Biochemist: The target is a bacterial FeoA-like domain protein, from a family associated with ferrous iron transport. Its sequence is: MIPLSMVEKGKKVKVLRFRGGKGLEARLQNLGIMQGAVLTVINNSGGPVIVSRDNSRIVLGKGISHKVIVEYI

The starting antibody Fv is: VH: QVQLVQSGAEVKKPGSSVKVSCKASGGSFSESIFSWVRQAPGQGLEWMGGIILDFRIINYAQKFQGRVTITADESTSTAYMELSSLRSEDTAVYYCARLEYLYNTIKEIWGQGTMVTVSS VL: DIQMTQSPSTLSASVGDRVTITCRASRDIKPTLAWYQQKPGKAPKLLIYLASRLESGVPSRFSGSGSGTEFTLTISSLQPDDFATYYCQQTDSNGISTFGGGTKVEIK

Computed backbone of the complex, before any changes:
């Protein structure tokens, strides 16, 4: 398991867990980023991480992408 | 500077237990992953288990399931590994390792090792 | 738990040689594989993580590659400081890790 902030462009990952409090977890879940969600990293150039979920794009800031724990699929 | 200081060497009799401590200084203790790795004399590295503090997840290698207990005390920034029902083949150096995820990289620090000798 | 088979177990080489060490997983694995160097009496030192990412401060002559079931550590030009034992380590999605059996690199 690794933070989403470390995943390179073009890779698919599954969301495992969230680092941080329940408030952050709830906000991410409202964006469709919950345990078991499959994300494709569209861009990760060291700033915000852009992911695709079911063809919807979501922009995650550096701090937030560090708190989303994923695994490669 | 981040350091891991382990408890001192121990000599144990078969059937007893040992509890090794690993005190962390510096860094964010609660955001760390601690692993316990042992190495018998002249042998390779063997992962025993680990604790992911933020998520309160504890994992054990199948070989040690039922004999190893990994805990942590956030108030003292100390991780613990306890191995029970000791046998002579448990004679090894026991290491703790601390992993932190930085934004785009990792930081991994190892303790100095604790020799545990099991003899009758 | 995944089994990691590391080869060779011992390798004799001269300074300047290109050295390749292989780890094979018992099943297809994610690229959460690390390589460690260990010298006698010392704790292991991380060289490579995520199969191919060089740890800070590790010389660029070290590189890692591979995916699926086969992973390699390469030392492009062996230096005197590189005589040591090398281990691979895989970590699964549950956080359970397995080390390879090790490769001792000795001076020829």
């Amino acid at each position: 398991m690794i933070p989403l902030s470390m995943v390179e462009k073009g890779k698919k990952v599954k969301v495992l867990r969230f680092r941080g409090g329940k408030g952050l977890e709830a906000r991410l879940q409202n964006l469709g980023i919950m345990q078991g969600a499959v994300l494709t990293v569209i861009n990760n150039s060291g700033g915000p991480v852009i992911v695709s979920r079911d063809n919807s794009r979501i922009v995650l800031g550096k701090g937030i992408s560090h708190k989303v724990i994923v695994e490669y699929i | 500077q981040v350091q891991l200081v382990q408890s001192g060497a121990e000599v144990k009799k078969p059937g007893s237990s040992v509890k090794v401590s690993c005190k962390a200084s510096g860094g964010s203790f609660s955001e760390s992953i601690f692993s316990w790795v042992r190495q018998a004399p002249g042998q390779g590295l063997e992962w025993m288990g680990g604790i992911i503090l933020d998520f309160r997840i504890i994992n054990y290698a199948q070989k040690f399931q039922g004999r190893v207990t990994i805990t942590a005390d956030e108030s003292t920034s100390t991780a613990y590994m306890e191995l029970s029902s000791l046998r002579s083949e448990d004679t090894a150096v026991y290491y703790c390792a601390r992993l932190e995820y930085l934004y785009n990289t990792i930081k991994e620090i190892w303790g100095q090792g604790t020799m545990v000798t099991v003899s009758s | 738990d995944i089994q990691m088979t590391q080869s060779p177990s011992t390798l004799s080489a001269s300074v300047g040689d290109r050295v390749t060490i292989t780890c094979r997983a018992s099943r297809d694995i994610k690229p959460t594989l690390a390589w460690y160097q260990q010298k006698p009496g010392k704790a292991p030192k991380l060289l490579i993580y995520l199969a191919s990412r060089l740890e800070s401060g590790v010389p660029s002559r070290f590189s890692g590659s591979g995916s699926g079931t086969e992973f390699t550590l390469t030392i492009s030009s062996l230096q005197p400081d590189d005589f040591a034992t090398y281990y691979c380590q895989q970590t699964d999605s549950n956080g359970i890790s397995t080390f390879g059996g090790g490769t001792k690199v000795e001076i020829k």

Where is the site?

Structural biologist: It spans the target's N-terminal stretch from M1 to E8, the segment from L16 to G20, and the C-terminal region from K62 to I73. All structures and binding outcomes here are computed, not measured. Numbering runs sequentially along each chain. Binder residues carry HC or LC, for heavy or light chain, and the rest are the target's. Each step is compared with the reference, the best design so far.

Biochemist: Does HC F to Y at position 55 hurt or help binding?

Structural biologist: It hurts badly, in the prediction. HC F55, in CDR-H2, lies against R17, F18, R19 and I69, whereas the variant cannot be placed reliably. The added hydroxyl may not fit there, or may be buried without a partner.

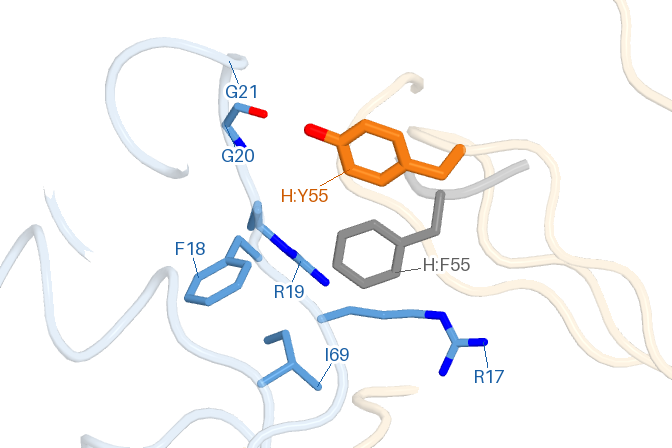
HC F to Y at position 55, overlaid on the earlier pose near R17, F18, R19 and I69, with the old side chain gray, the new orange and the target's residues blue. These views use one predicted model apiece and draw its polar contacts as dashes; the text counts only contacts that most of the models share.

Biochemist: Any benefit from HC D to E at position 54, HC Y to F at position 101 and LC Y to F at position 49?

Structural biologist: Yes, a predicted benefit, making this the reference. HC E54 keeps the salt bridge to R19, and LC F49 still touches M6. HC F101 gives up a hydrogen bond to the M1 backbone but stays against I2, P3 and M6, a nonpolar patch suited to phenylalanine. No single substitution can take the credit.

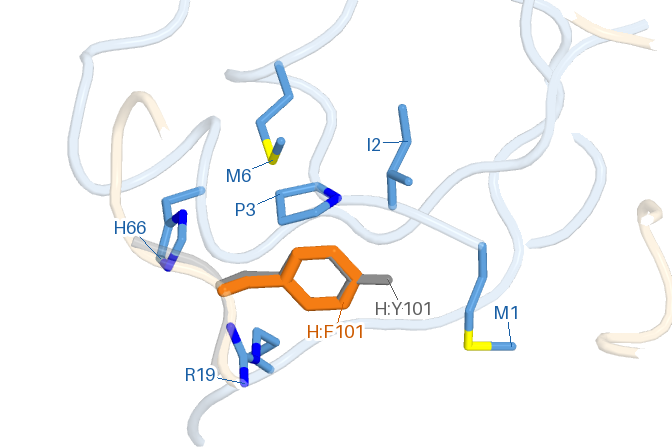
HC Y to F at position 101, with M1, I2, P3 and M6.

Biochemist: With HC N to S at position 104 and HC I to F at position 106, would binding get stronger?

Structural biologist: No, it is predicted to weaken sharply, with no dependable binding position. In CDR-H3, HC N104 only grazes G46 and K62, while HC I106 rests on M6. A ring might crowd M6, but either change could be responsible.

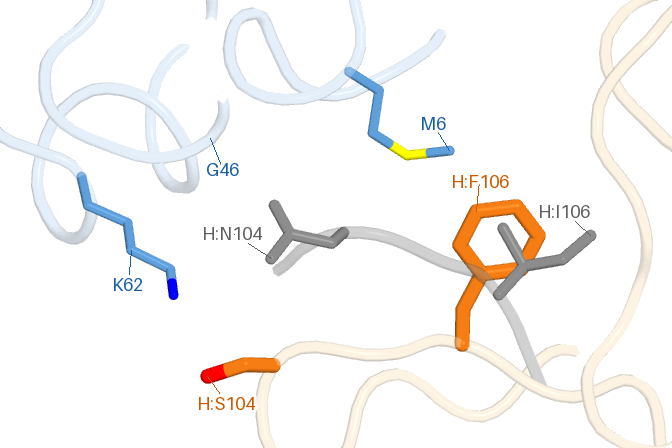
HC N to S at position 104 and I to F at position 106, overlaid on the earlier pose near M6, G46 and K62.

Biochemist: True or false: HC E to R at position 54 with HC N to D at position 104 would outperform the reference.

Structural biologist: False, it is expected to fall far short, again without a reliable pose. Replacing the acid that pairs with R19 by a positive charge plausibly causes repulsion, though HC D104 may contribute.

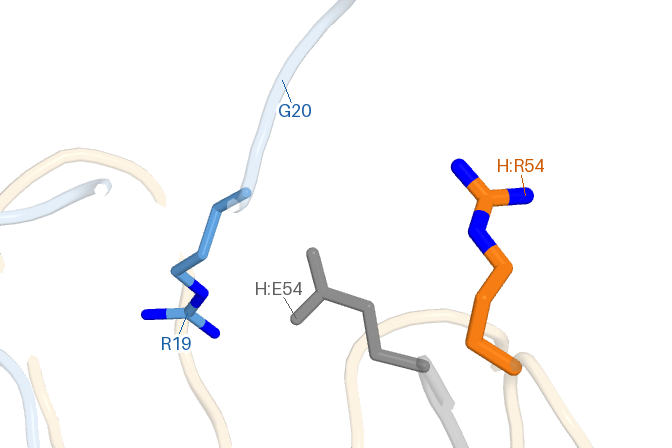
HC E to R at position 54, overlaid on the earlier pose near R19 and G20.

Biochemist: Will the target be bound less tightly after LC T to N at position 32 and LC G to Y at position 95?

Structural biologist: No, more tightly in the model, so both are carried forward. LC N32 eases away from Y72, but LC Y95 in CDR-L3 reaches M1, where glycine made no steady contact. HC F101 shifts from M6 toward M1, and LC R53 regains a salt bridge to E8 that had lapsed.

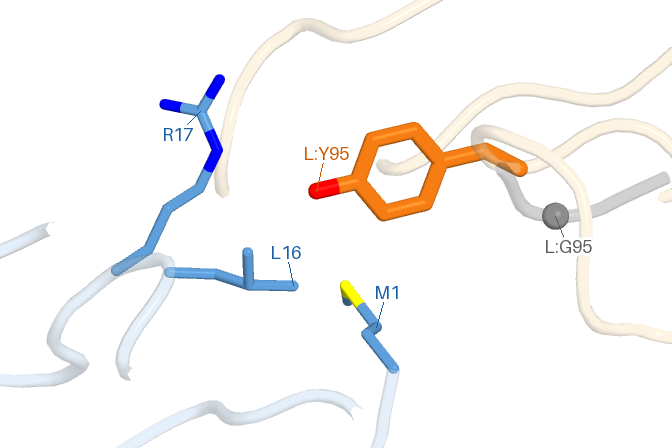
LC G to Y at position 95, with M1, L16 and R17.

Biochemist: Does LC Y to E at position 95 help or hurt?

Structural biologist: Neither, by prediction, and the reference stays. Glutamate loses the M1 contact at no clear cost, so the ring alone probably doesn't explain the previous gain.

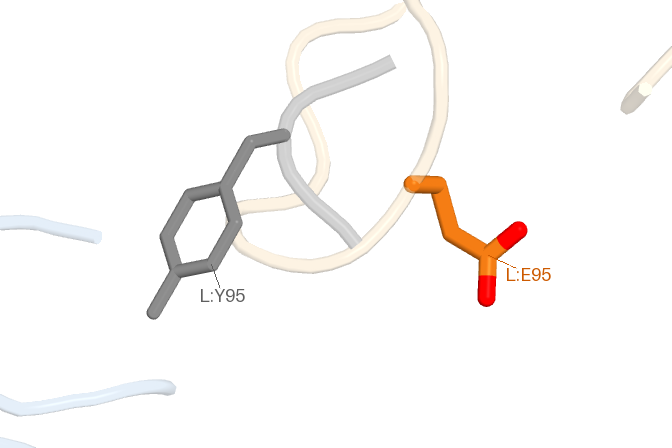
LC Y to E at position 95, with the old binder overlaid on the new pose and no target residue close enough to draw.

Biochemist: Is anything gained from HC F to V at position 55 with HC I to L at position 57?

Structural biologist: Nothing, the pair is a large predicted liability. HC F55 covers M1, R17, F18 and I69, while valine reaches only R17. HC L57 also loses isoleucine's contact with R17. Being hydrophobic seems insufficient without the right size and shape.

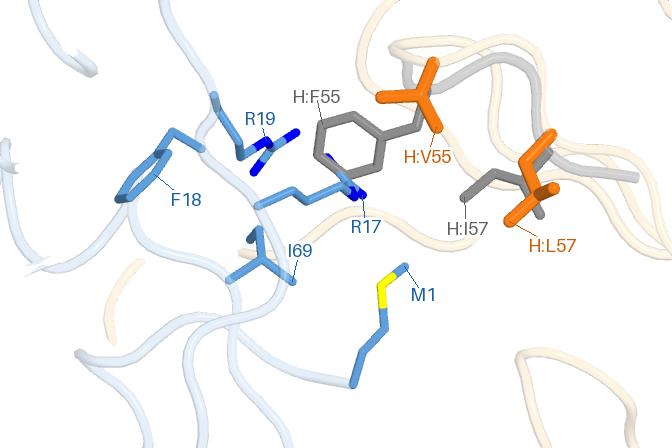
HC F to V at position 55 and I to L at position 57, with M1, R17, F18 and I69.

Biochemist: Would HC E to T at position 31 strengthen binding?

Structural biologist: No, modelled binding stays about the same, so glutamate remains. Both side chains merely brush R19 from CDR-H1, leaving little to lose.

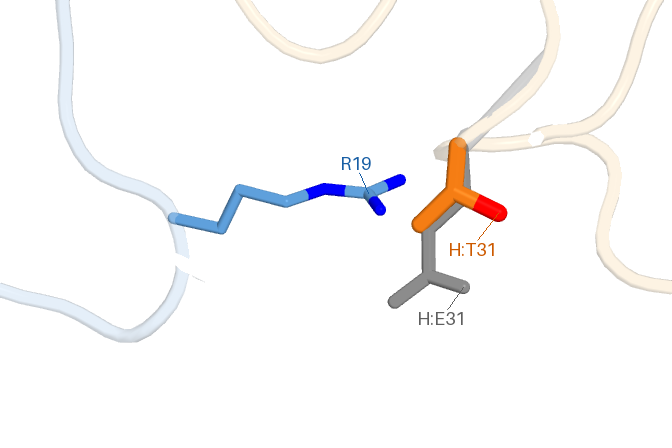
HC E to T at position 31, beside R19.

Biochemist: True or false: HC I to S at position 52 with HC I to F at position 57 would beat the reference.

Structural biologist: False, it is predicted to underperform. The small, polar HC S52 loses isoleucine's contact with M1. HC F57 touches M1 instead of R17, and HC F55 slips off F18, suggesting that CDR-H2 sits less well.

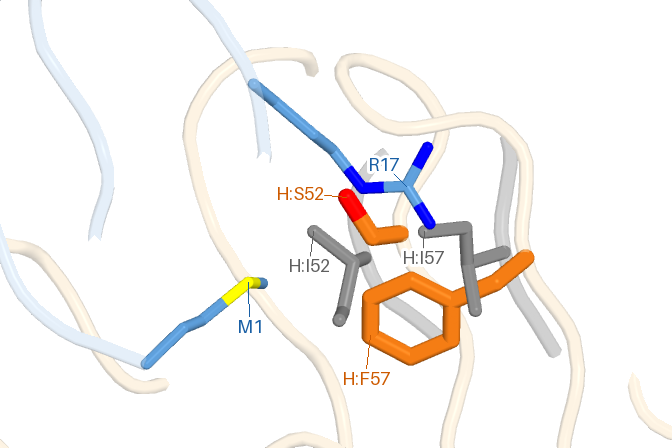
HC I to S at position 52 and I to F at position 57, with M1 and R17.

Biochemist: Is the target held less tightly after HC E to R at position 54 and LC Y to H at position 95?

Structural biologist: Yes, far less tightly in the prediction. HC R54 hydrogen-bonds to the R19 backbone, but the salt bridge is gone. LC H95 and HC F101 both lose M1. Since glutamate is tolerated at LC position 95, I suspect the charge reversal, though it is never tried alone.

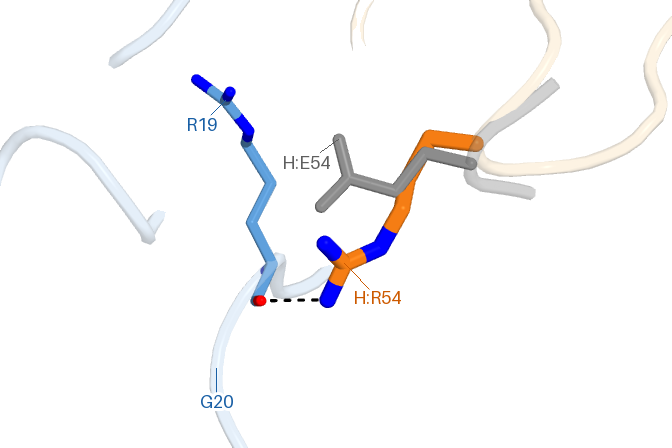
HC E to R at position 54, with R19 and G20.

Biochemist: Do HC I to H at position 33 and HC I to P at position 57 hurt or help?

Structural biologist: They hurt greatly, as computed. HC position 33 only skims M1 either way, while HC P57 loses R17. Proline restricts the backbone and could distort the loop carrying HC F55, but that is an inference.

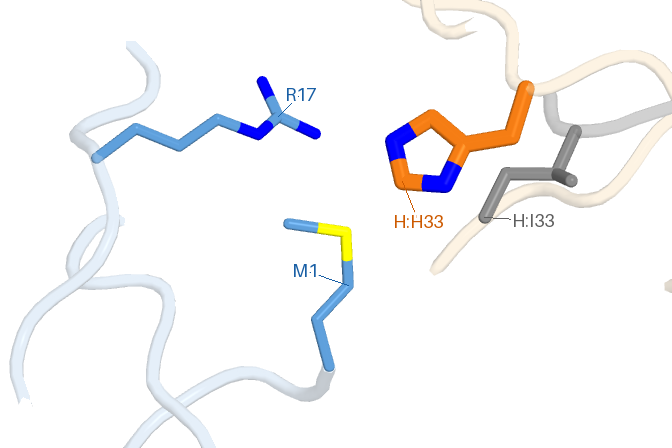
HC I to H at position 33, with M1 and R17.

Biochemist: Any benefit from HC L to R at position 102, LC N to P at position 32 and LC F to L at position 49?

Structural biologist: None, together they are a predicted liability. HC position 102 gains a hydrogen bond to H66 through its backbone, and LC P32 settles on Y72. But the smaller LC L49 scarcely reaches M6, and HC F55, I57 and F101 lose F18, R17 and M1 respectively. Those losses may outweigh the gains.

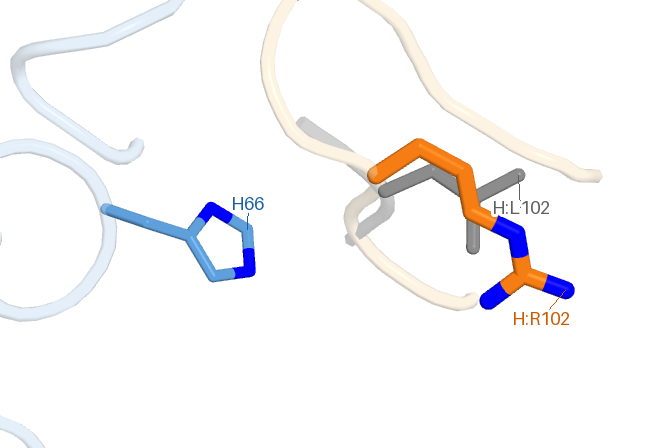
HC L to R at position 102, beside H66.

Biochemist: If the binder carried LC T to S at position 91, would binding get stronger?

Structural biologist: Yes, it is predicted to, and this becomes the reference. Neither residue steadily touches the target, so the effect looks indirect: dropping a methyl group may let CDR-L3 resettle. LC S93 and Y95 gain hydrogen bonds to the M1 backbone, and LC R53 gains one to Y72. Meanwhile HC I52, HC I57 and LC F49 lose their packing contacts.

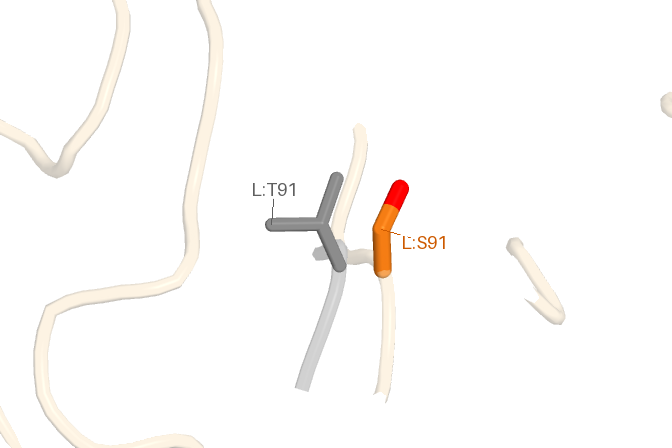
LC T to S at position 91, with no target residue close enough to draw.

Biochemist: True or false: HC F to V at position 101 would outperform the reference.

Structural biologist: False, it does worse in the model. The ring spans M1, I2 and P3, whereas valine reaches only P3, and HC I106 loses M6. This patch appears to need a broad side chain.

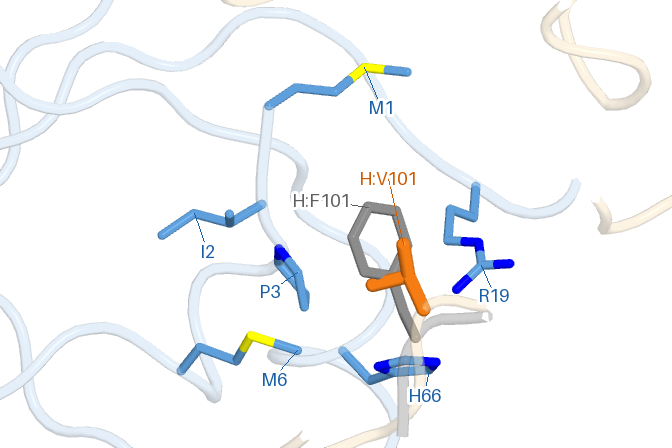
HC F to V at position 101, with M1, I2, P3 and M6.

Biochemist: Will binding be looser after HC T to V at position 105?

Structural biologist: Yes, looser by prediction. Threonine's faint contact with M6 disappears, and HC F101 moves from M1 to M6. The side chains are similar in size, so the hydroxyl may help shape CDR-H3, though the contacts don't establish that.

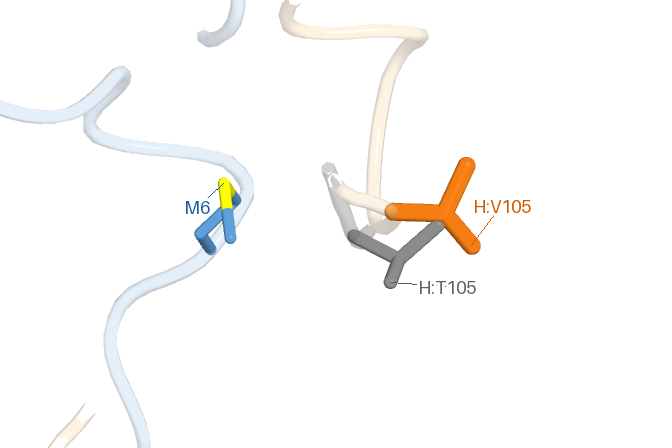
HC T to V at position 105, beside M6.

Biochemist: Do LC K to R at position 30, LC R to Q at position 53 and LC S to D at position 93 help or hurt?

Structural biologist: They hurt heavily, in the prediction. LC R30 stays on Y72 and I73 and adds a hydrogen bond to the Y72 backbone. But LC Q53 forfeits the E8 salt bridge and hydrogen bonds to M6 and Y72. LC D93 loses hydrogen bonds to M1 and E71 and puts a negative charge beside E71. These two are the likelier causes.

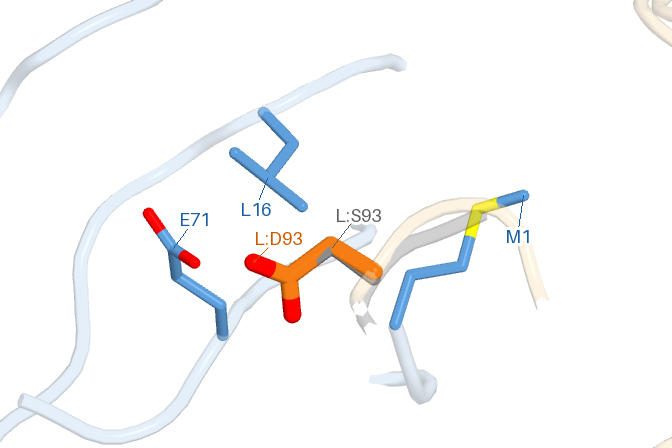
LC S to D at position 93, with M1, L16 and E71.

Biochemist: Is there any benefit from HC F to L at position 55 with LC L to E at position 50?

Structural biologist: None, the predicted loss is large and the pose uncertain. Leucine replaces the flat ring lying on M1, R17, F18 and I69, while LC E50 brings charge to a spot bordering I2, M6 and Y72. Either could be costly.

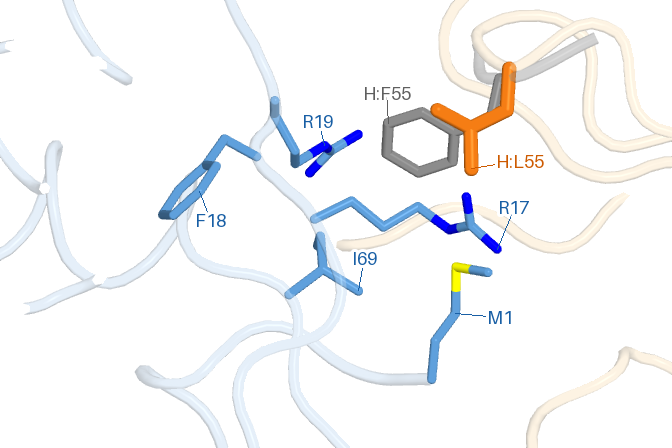
HC F to L at position 55, overlaid on the earlier pose near M1, R17, F18 and I69.

Biochemist: Which design is best overall?

Structural biologist: The one combining HC E54 and F101 with LC N32, F49, S91 and Y95. Its interface is confidently modelled, and it is predicted to bind far better than the start. Its sequence is: VH: QVQLVQSGAEVKKPGSSVKVSCKASGGSFSESIFSWVRQAPGQGLEWMGGIILEFRIINYAQKFQGRVTITADESTSTAYMELSSLRSEDTAVYYCARLEFLYNTIKEIWGQGTMVTVSS VL: DIQMTQSPSTLSASVGDRVTITCRASRDIKPNLAWYQQKPGKAPKLLIFLASRLESGVPSRFSGSGSGTEFTLTISSLQPDDFATYYCQQSDSNYISTFGGGTKVEIK

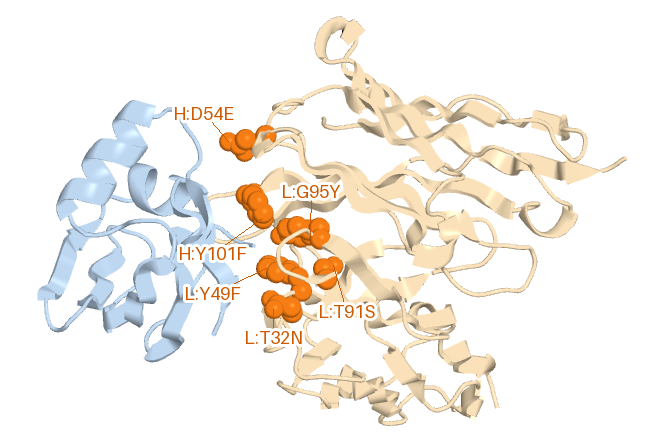
The final complex, with the target pale blue, the binder pale orange and side chains that differ from the start as orange spheres.

Biochemist: So what does this target want from a binder?

Structural biologist: The predictions favor phenylalanine at HC position 55 against M1, R17, F18 and I69, and an aromatic ring at HC position 101 over M1, I2 and P3. Every design keeps HC Y103, which ends up against K62 and H66, and the best has HC I106 on M6. Complementary charges are favored too: an acid at HC position 54 for R19, and arginine at LC position 53 for E8. In CDR-L3, serine is preferred to threonine at LC position 91, with LC S93 hydrogen-bonding to M1 and E71.

The predictions argue against tyrosine at HC position 55 and valine at HC positions 101 or 105. Less certainly, since these come in combinations, they disfavor shrinking HC F55, replacing HC I57, and placing like charges beside R19 or E71.